Changing a small helical binder for YjgA, one mutant at a time

The target is the ribosome biogenesis factor YjgA from Methanobrevibacter, possibly a single domain of it: MYYTDKINEYDDWISKSQKKRDSKKLNVFAEQIVDLRDNEFERIDFGEADFLKDELICAKKFKKNSQFEPFRRQMLHIERLLRSCDETLVSHLEEQVNFTISKKLANNTKFHRLEQLRNSLLTSDDYMQIVNKLSYSNESVDKNKLRQLIVKARDNKKTGNVNYSTELFRYLRDNILNDEAVKELLK
The binder is a 65-residue miniprotein, and this is the starting design: GPSPEQIEEIRKAFKKAFPFFEKLFLNRVKKEGLKGPEKEELRKKYYAYFLRYAKFAAKIILESN

Folding the sequences together gives this model.
Amino acid sequence: MYYTDKINEYDDWISKSQKKRDSKKLNVFAEQIVDLRDNEFERIDFGEADFLKDELICAKKFKKNSQFEPFRRQMLHIERLLRSCDETLVSHLEEQVNFTISKKLANNTKFHRLEQLRNSLLTSDDYMQIVNKLSYSNESVDKNKLRQLIVKARDNKKTGNVNYSTELFRYLRDNILNDEAVKELLK
Amino acid sequence: GPSPEQIEEIRKAFKKAFPFFEKLFLNRVKKEGLKGPEKEELRKKYYAYFLRYAKFAAKIILESN
């Protein structure tokens, strides 16, 4: 009963957000699923709705093969199926897809921060200050190895050879686990 | 084992997801007027959905490095 009063206040906000999502965008949601990469799509837990998964696979094939009219008809079919599904099943799918997209965006943002970091290491006059901060915040970072990679990548930039720049990026990707430290560095 | 950042990310995902599924449960109880055993069966169903979502989210976070 007390919990119900707090939930009712929170309820109005969540319910409005959910209704807004439902009223606008089952077709947008279906397209979001279709546009997932295969490994992302395979992770989705469809529960009892293997039939829906099969219909989405058909849509993905039509889109991949540029079969636009069959794709359009299939997407309308999928939207009708989603409207007829149990609302909890659809909400569960929506939360999984939303999480997948949000995680993908965060990873893409992290990827771009690592590119910015590499560029700073390749262009900054005081790049060793950056190296020292990275080593302090990331136990996996070896200062001497990172310095060697930066020097080699700077030399290759002069010649147009990108091998060491790619190697430097891979080292940063594999050894910098604390993305918050990178955010602070790049502010 | 998982990093402190991964543990915190999982904690945040669970903290956000639990009230979402609890809200869906309460809305359906209210809409259908469920009481007693029918309400408790529905509660188990929504808690199972939350657990399946939590497993999904944790798996993705742990597989992301």

The site is mostly helical. One target helix supplies E87, T88, S91, H92, E95, Q96, F99 and K103, and continues to F111. Beside it lie E42, R43, I44 and D45, and further off R173, D174, N175 and L177. So the surface mixes acidic residues, a few basic ones, and the aromatic F99. The binder meets it with two helices. In the starting model, helix 1 places E9 against K103, F21 against H92 and R28 against D86, while helix 2 places Y46 at T88, Y53 and F56 around F99, and E63 at R43. Every structure and every ranking here is a computed prediction; nobody has measured whether these proteins bind.

Begin near the end of helix 2, where the binder's I60 rests against the target's F99 and K103. What does I60T do, trading a greasy side chain for a smaller, polar one? The mutant ranks better and becomes the incumbent, so T60 is carried forward. T60 stays against F99 and gains a modelled hydrogen bond to R43. The smaller side chain may simply suit this spot, with the hydrogen bond as a possible bonus.

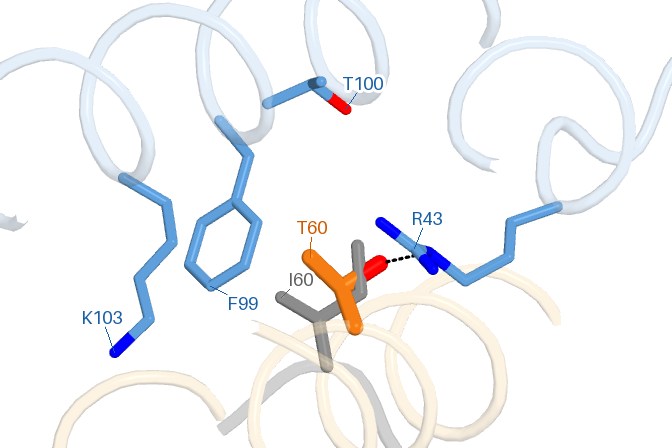
I60T in close-up, with the old side chain gray, the new one orange and the target's R43, F99, T100 and K103 blue. Each close-up shows one of several predicted models, with close polar atoms joined by dashes; only those that persist from model to model count as bonds in the text.

One turn earlier on helix 2 sits A57, a small residue touching F99. Can it become polar and larger, as A57N? The mutant scores far below the incumbent, which stays. The model moves the binder to a different pose, in which N57 has no lasting contact with the target. A likely reason is that a bulkier, polar side chain suits a place beside F99 poorly.

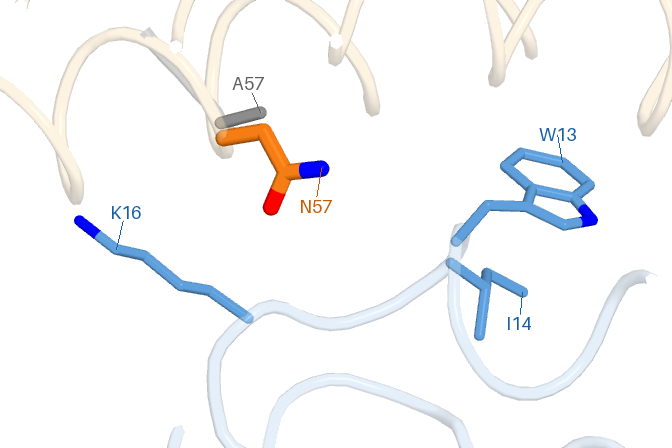
A57N in close-up, with the old binder laid onto the new pose and the target's W13, I14 and K16 drawn.

Return to T60, which touches F99 and hydrogen-bonds to R43. If the hydrogen bond matters, what should T60V cost? Almost nothing, it turns out: the mutant ranks level with the incumbent, and T60 is kept. V60 loses the hydrogen bond but lies against both F99 and K103. The added nonpolar contact may offset the lost polar one, so the hydrogen bond looks dispensable.

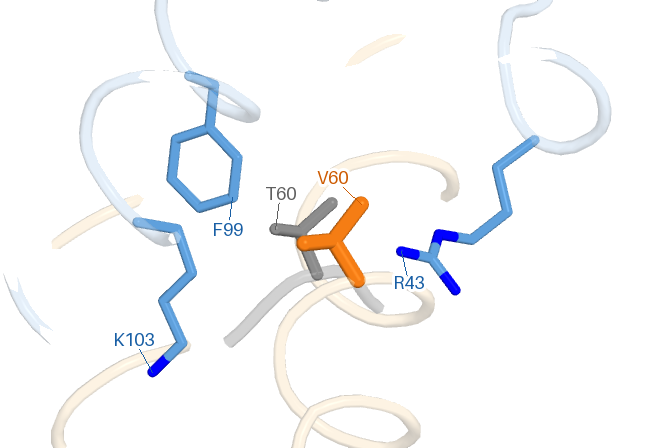
T60V in close-up, with the target's R43, F99 and K103 drawn.

Now four mutations arrive together: E5R, R28L, K45R and F56V. In the incumbent, E5 only grazes L177, N178 and D179; R28 pairs with D86 and hydrogen-bonds to T88; K45 lies loosely near D86; F56 covers R43, I44, Q96 and F99. Does the set help? It ranks far worse, and the incumbent stands. The pose changes: L28 now meets E95, Q96 and F99, R45 forms a salt bridge with E95, and R5 and V56 hold nothing steadily. Losing F56's broad contact and R28's charge may both hurt, but the set cannot say which mutation is to blame.

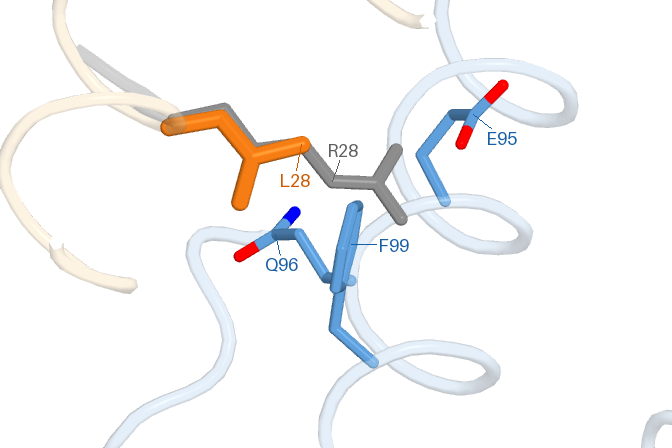
R28L in close-up, with the old binder laid onto the new pose and the target's E95, Q96 and F99 drawn.

At the start of helix 1, E5 sits loosely near L177, N178 and D179. What if it becomes a large aromatic, E5W? This mutant ranks better and is the new incumbent, now carrying W5 and T60. W5 lies against D174 and L177, and its backbone makes a hydrogen bond with the backbone of D174. Nearby, S3 touches D174 and P4 touches S140. Removing a negative charge from an acidic neighbourhood while adding nonpolar surface is a plausible cause.

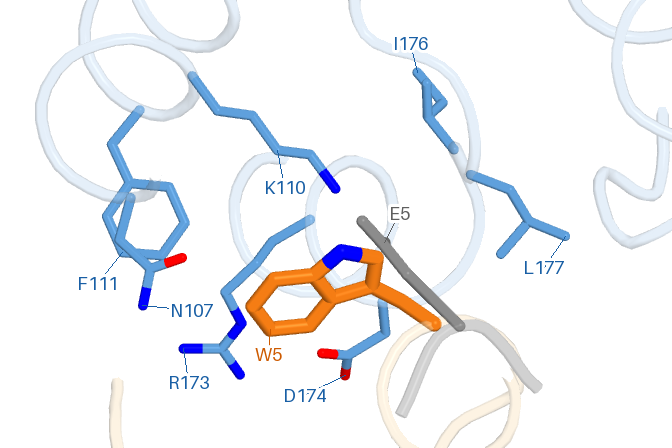
E5W in close-up, with the old binder laid onto the new pose and the target's N107, K110, F111, R173, D174, I176 and L177 drawn.

Consider another group of four: F20V, Y46R, F56L and T60E. Before the change, F20 touches E95, Y46 contacts and hydrogen-bonds to T88, F56 spans R43, I44, Q96 and F99, and T60 meets R43 and F99. Where does the group land? Far below the incumbent, which is unchanged. The binder shifts to another part of the target: V20 meets F51, E55 and L81, L56 meets R83, E60 pairs with R80 and R83, and R46 finds no stable partner. The original contacts are given up together, so no single mutation can be held responsible.

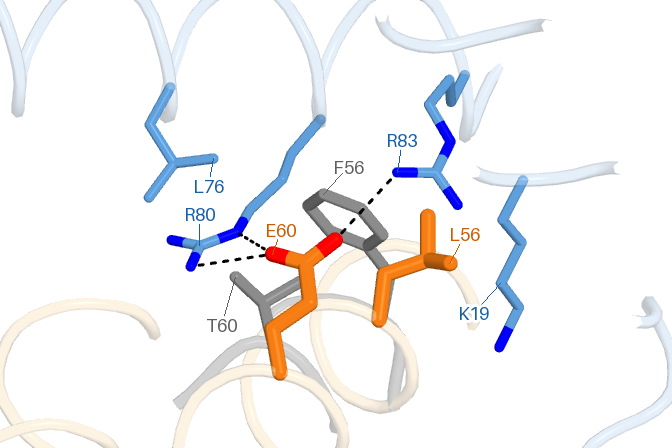
F56L and T60E in close-up, with the old binder laid onto the new pose and the target's K19, L76, R80 and R83 drawn.

On helix 1, F21 lies against H92. Is any nonpolar side chain enough there, as F21L would test? The mutant ranks worse, so F21 stays. L21 has no lasting target contact, and Y46 and Y53 also lose their contacts with T88 and H92. W5 gains F111 and R173, without rescuing the ranking. Leucine lacks the aromatic ring that meets H92, which probably matters.

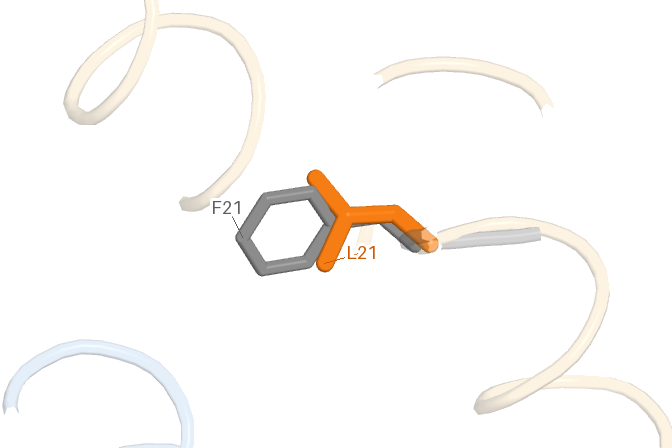
F21L in close-up, with the old binder laid onto the new pose and no target residue near enough to be drawn.

R28 forms a salt bridge with D86 and a hydrogen bond to T88. Does the site need arginine itself, or only its charge? Try R28K. The mutant scores about even with the incumbent, which keeps R28. K28 pairs with E87 instead of D86. Two acidic neighbours probably let either positive side chain find a partner.

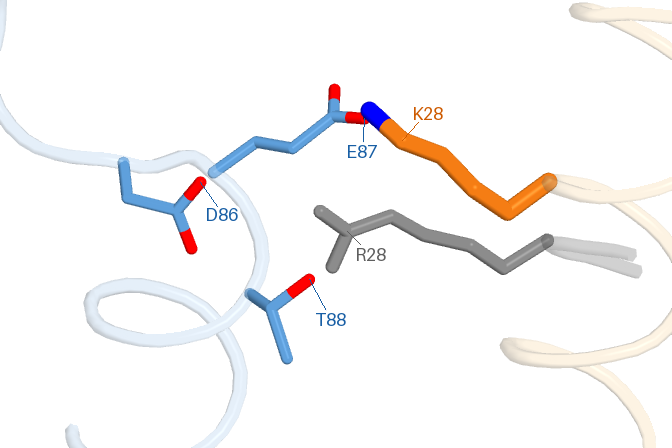
R28K in close-up, with the target's D86, E87 and T88 drawn.

E9, on helix 1, makes a salt bridge with K103. Could a broad aromatic do more, as E9W? The prediction is a loss, and the incumbent remains. W9 does cover F99, K103 and A106, but the charge pair is gone, and so are W5's contacts with D174 and P4's with S140. The new nonpolar contact apparently does not pay for these losses.

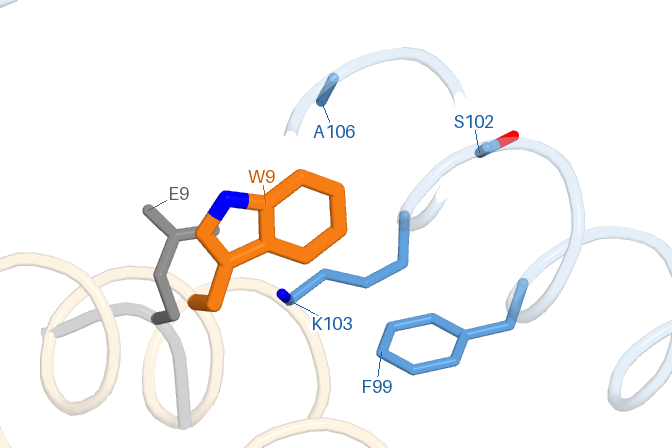
E9W in close-up, with the target's F99, S102, K103 and A106 drawn.

Back at position 28, where R28 meets D86 and T88, what happens when the charge disappears in R28Y? The mutant ranks far worse, and R28 stays. Y28 makes no stable target contact, and W5's backbone hydrogen bond with D174 is lost as well. With lysine tolerated here and tyrosine not, positive charge beside D86 and E87 is the likely requirement.

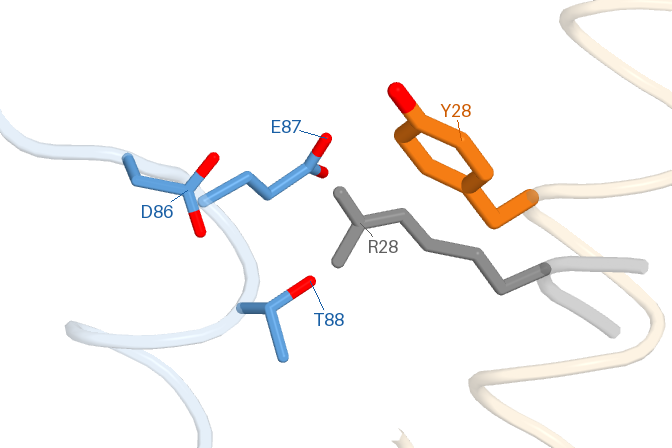
R28Y in close-up, with the target's D86, E87 and T88 drawn.

Y53, in the middle of helix 2, touches H92, E95, Q96 and F99. E95 is acidic, so might a lysine do well in Y53K? No: the mutant ranks far worse and the incumbent holds. The model cannot place this binder with confidence, so there are no new contacts to trust. One inference is that lysine's charge cannot replace the broad aromatic surface.

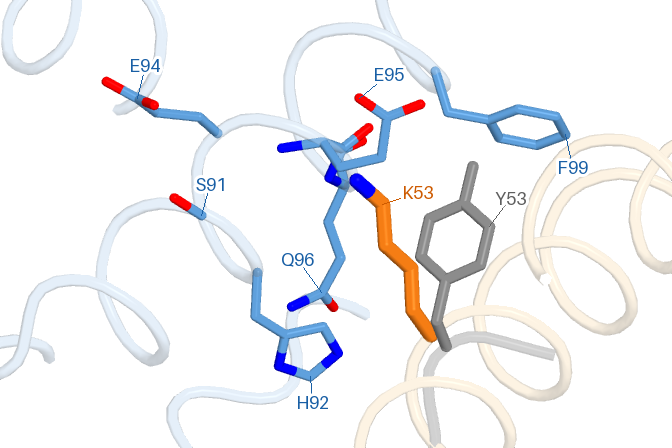
Y53K in close-up, laid onto the earlier design's pose, with the target's S91, H92, E94, E95, Q96 and F99 drawn.

The last residue, N65, comes only loosely near F111 and R173. Does giving it a negative charge, N65D, win a partner in R173? The mutant ranks about the same, and N65 is retained. D65 still only skims R173, while W5 picks up contacts with F111 and R173. A side chain with so little hold on the target probably has little to give or lose.

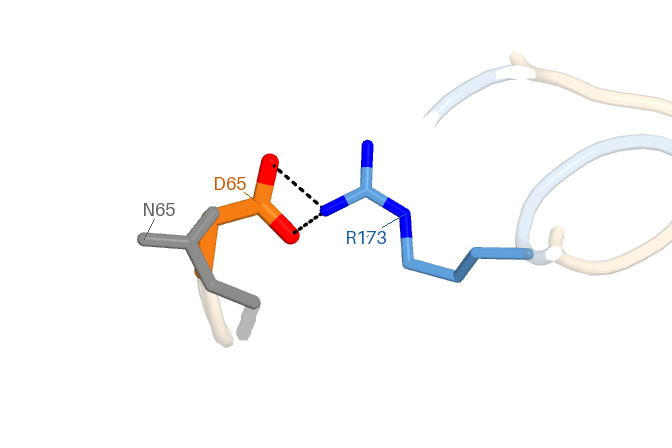
N65D in close-up, with the target's R173 drawn.

Four mutations come together again: W5V, F21Y, Y49F and K59R. W5 holds D174 and L177, F21 meets H92, Y49 touches T88, L89 and H92, and K59 lies against R43. What is the net effect? A predicted gain, and all four are carried forward alongside T60. V5 keeps the backbone hydrogen bond with D174 and adds N175; Y21 adds a hydrogen bond to H92; F49 keeps T88 and H92; R59 still touches R43. The extra hydrogen bond at H92 may help, but the credit cannot be divided.

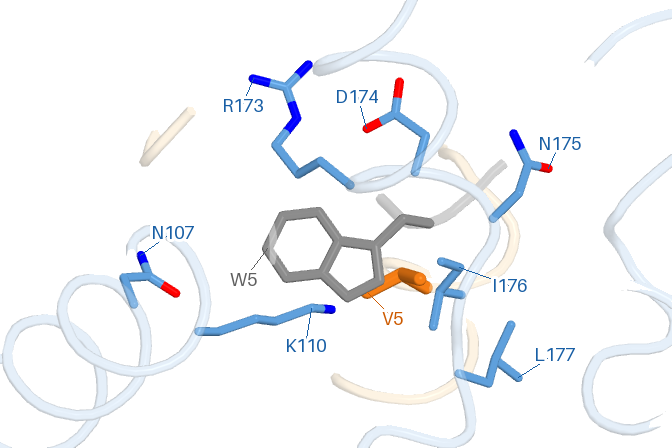
W5V in close-up, with the target's N107, K110, R173, D174, N175, I176 and L177 drawn.

Just before helix 1, S3 rests against D174. Arginine is positive and D174 negative, so does S3R create a salt bridge? It does not, and the mutant ranks worse; S3 stays. R3 has no firm target contact, and P4 and V5 lose S140 and N175. R59 gains a salt bridge with E42, which is not enough. An opposite charge seems to help only if it actually engages its partner.

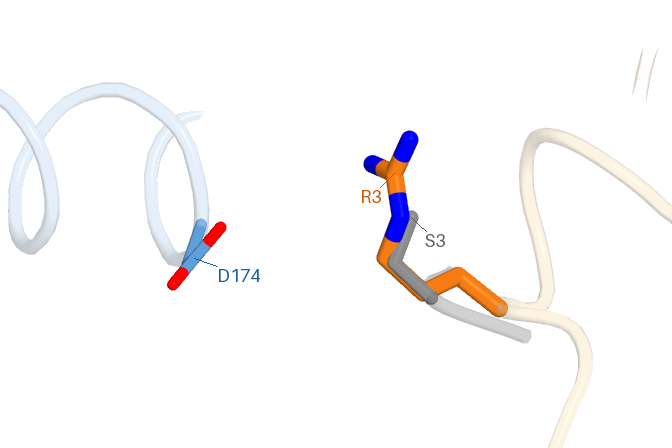
S3R in close-up, with the target's D174 drawn.

N27, on helix 1, has no lasting contact with the target. Does N27E matter? The ranking barely moves, and N27 is kept. E27 touches nothing steadily either, though L24 loses its contact with S91. A position without a partner is likely to be forgiving.

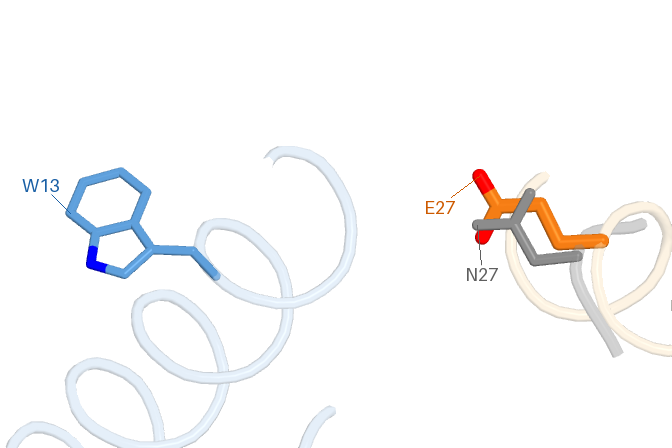
N27E in close-up, with the target's W13 drawn.

F56 covers R43, I44, Q96 and F99. Does this spot need an aromatic ring, or will F56L serve? The mutant is on a par with the incumbent, which keeps F56. L56 still reaches R43, I44 and Q96 but not F99, which Y53 now touches. Leucine probably keeps enough nonpolar surface.

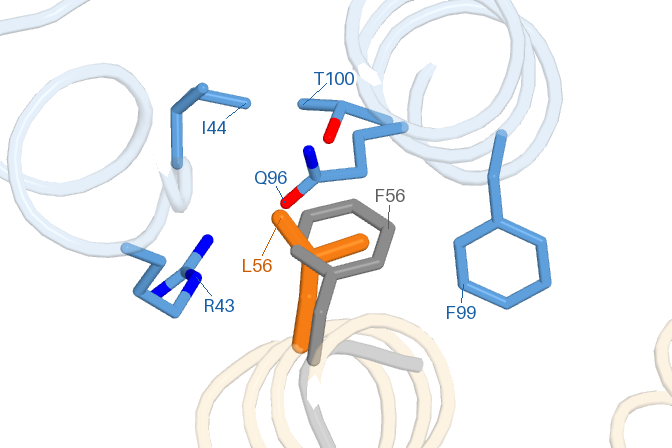
F56L in close-up, with the target's R43, I44, Q96, F99 and T100 drawn.

What of a longer, flexible side chain in the same place, F56M? Again there is no real change, and F56 remains. M56 meets R43, Q96 and F99, giving up I44, while Y53 gains F99 and T60 gains K103. Like leucine, methionine seems nonpolar and large enough.

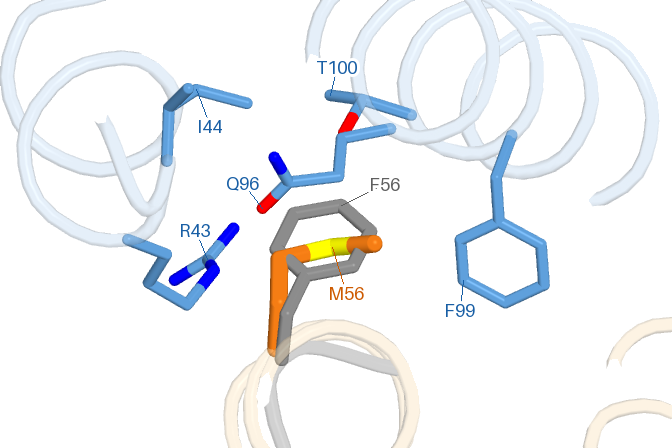
F56M in close-up, with the target's R43, I44, Q96, F99 and T100 drawn.

One more group: F20L, R28K, K30M and Y53L. F20 touches E95, R28 meets D86 and T88, K30 touches nothing lasting, and Y53 now lies against E95 and Q96. Can these four be changed at once? The mutant scores far below the incumbent. L20 keeps E95, L53 covers H92, E95 and Q96, K28 only brushes E87, and M30 stays free. Elsewhere, Y21 loses its packing against H92, A13 loses F99 and L24 loses S91. These contacts do not fully explain so large a drop, and the mutations cannot be separated.

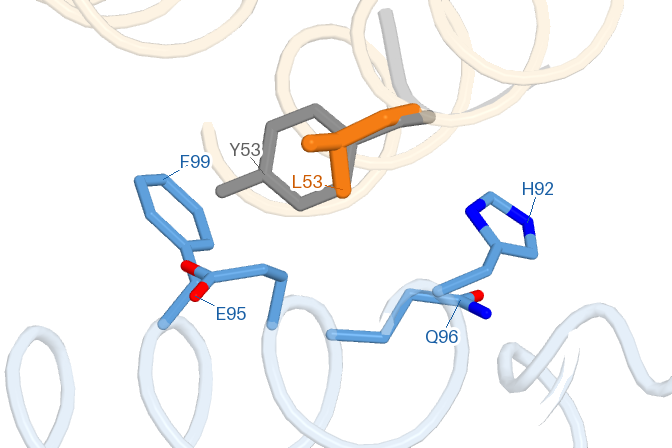
Y53L in close-up, with the target's H92, E95, Q96 and F99 drawn.

The overall best is therefore the incumbent with E5V, F21Y, Y49F, K59R and I60T relative to the start. It ranks far better than the starting design, and its modelled interface is confident: GPSPVQIEEIRKAFKKAFPFYEKLFLNRVKKEGLKGPEKEELRKKYYAFFLRYAKFAARTILESN

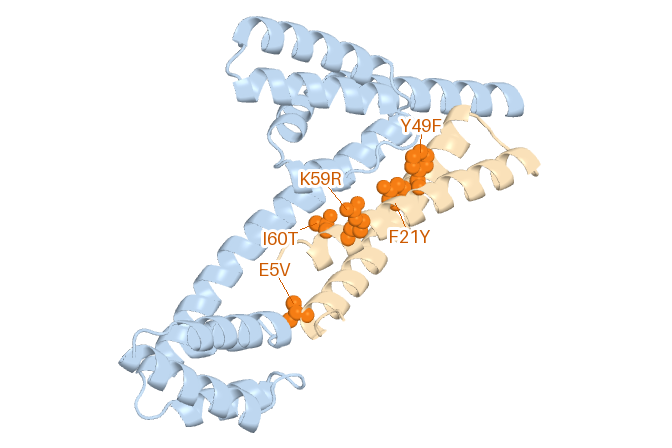
The whole final complex, target pale blue and binder pale orange, with the side chains that differ from the start as orange spheres.

What does this target want from a binder? The predictions favor nonpolar surface around F99: a small residue at 57, where asparagine fails badly, and a large nonpolar one at 56, where phenylalanine, leucine and methionine do equally well. Position 60 prefers threonine or valine to isoleucine. Position 53 favors tyrosine over lysine; leucine there is untested alone.

Charge should match its neighbours. Position 28 wants arginine or lysine near D86 and E87, not tyrosine. Position 9 should keep its glutamate for K103. In the final model R52 pairs with D45 and E63 with R43, which makes both worth keeping, though neither has been varied.

Facing H92, position 21 favors an aromatic over leucine; tyrosine is in the best design, but its own share of the gain is unknown. Near D174, position 5 favors tryptophan over glutamate, and valine also works within a winning group. Position 3 is better as serine than as arginine. Positions 27 and 65 tolerate the acidic changes tried, so they offer some freedom but little predicted gain. Above all, avoid polar groups crowded against F99, and avoid giving up an established charge pair for extra bulk.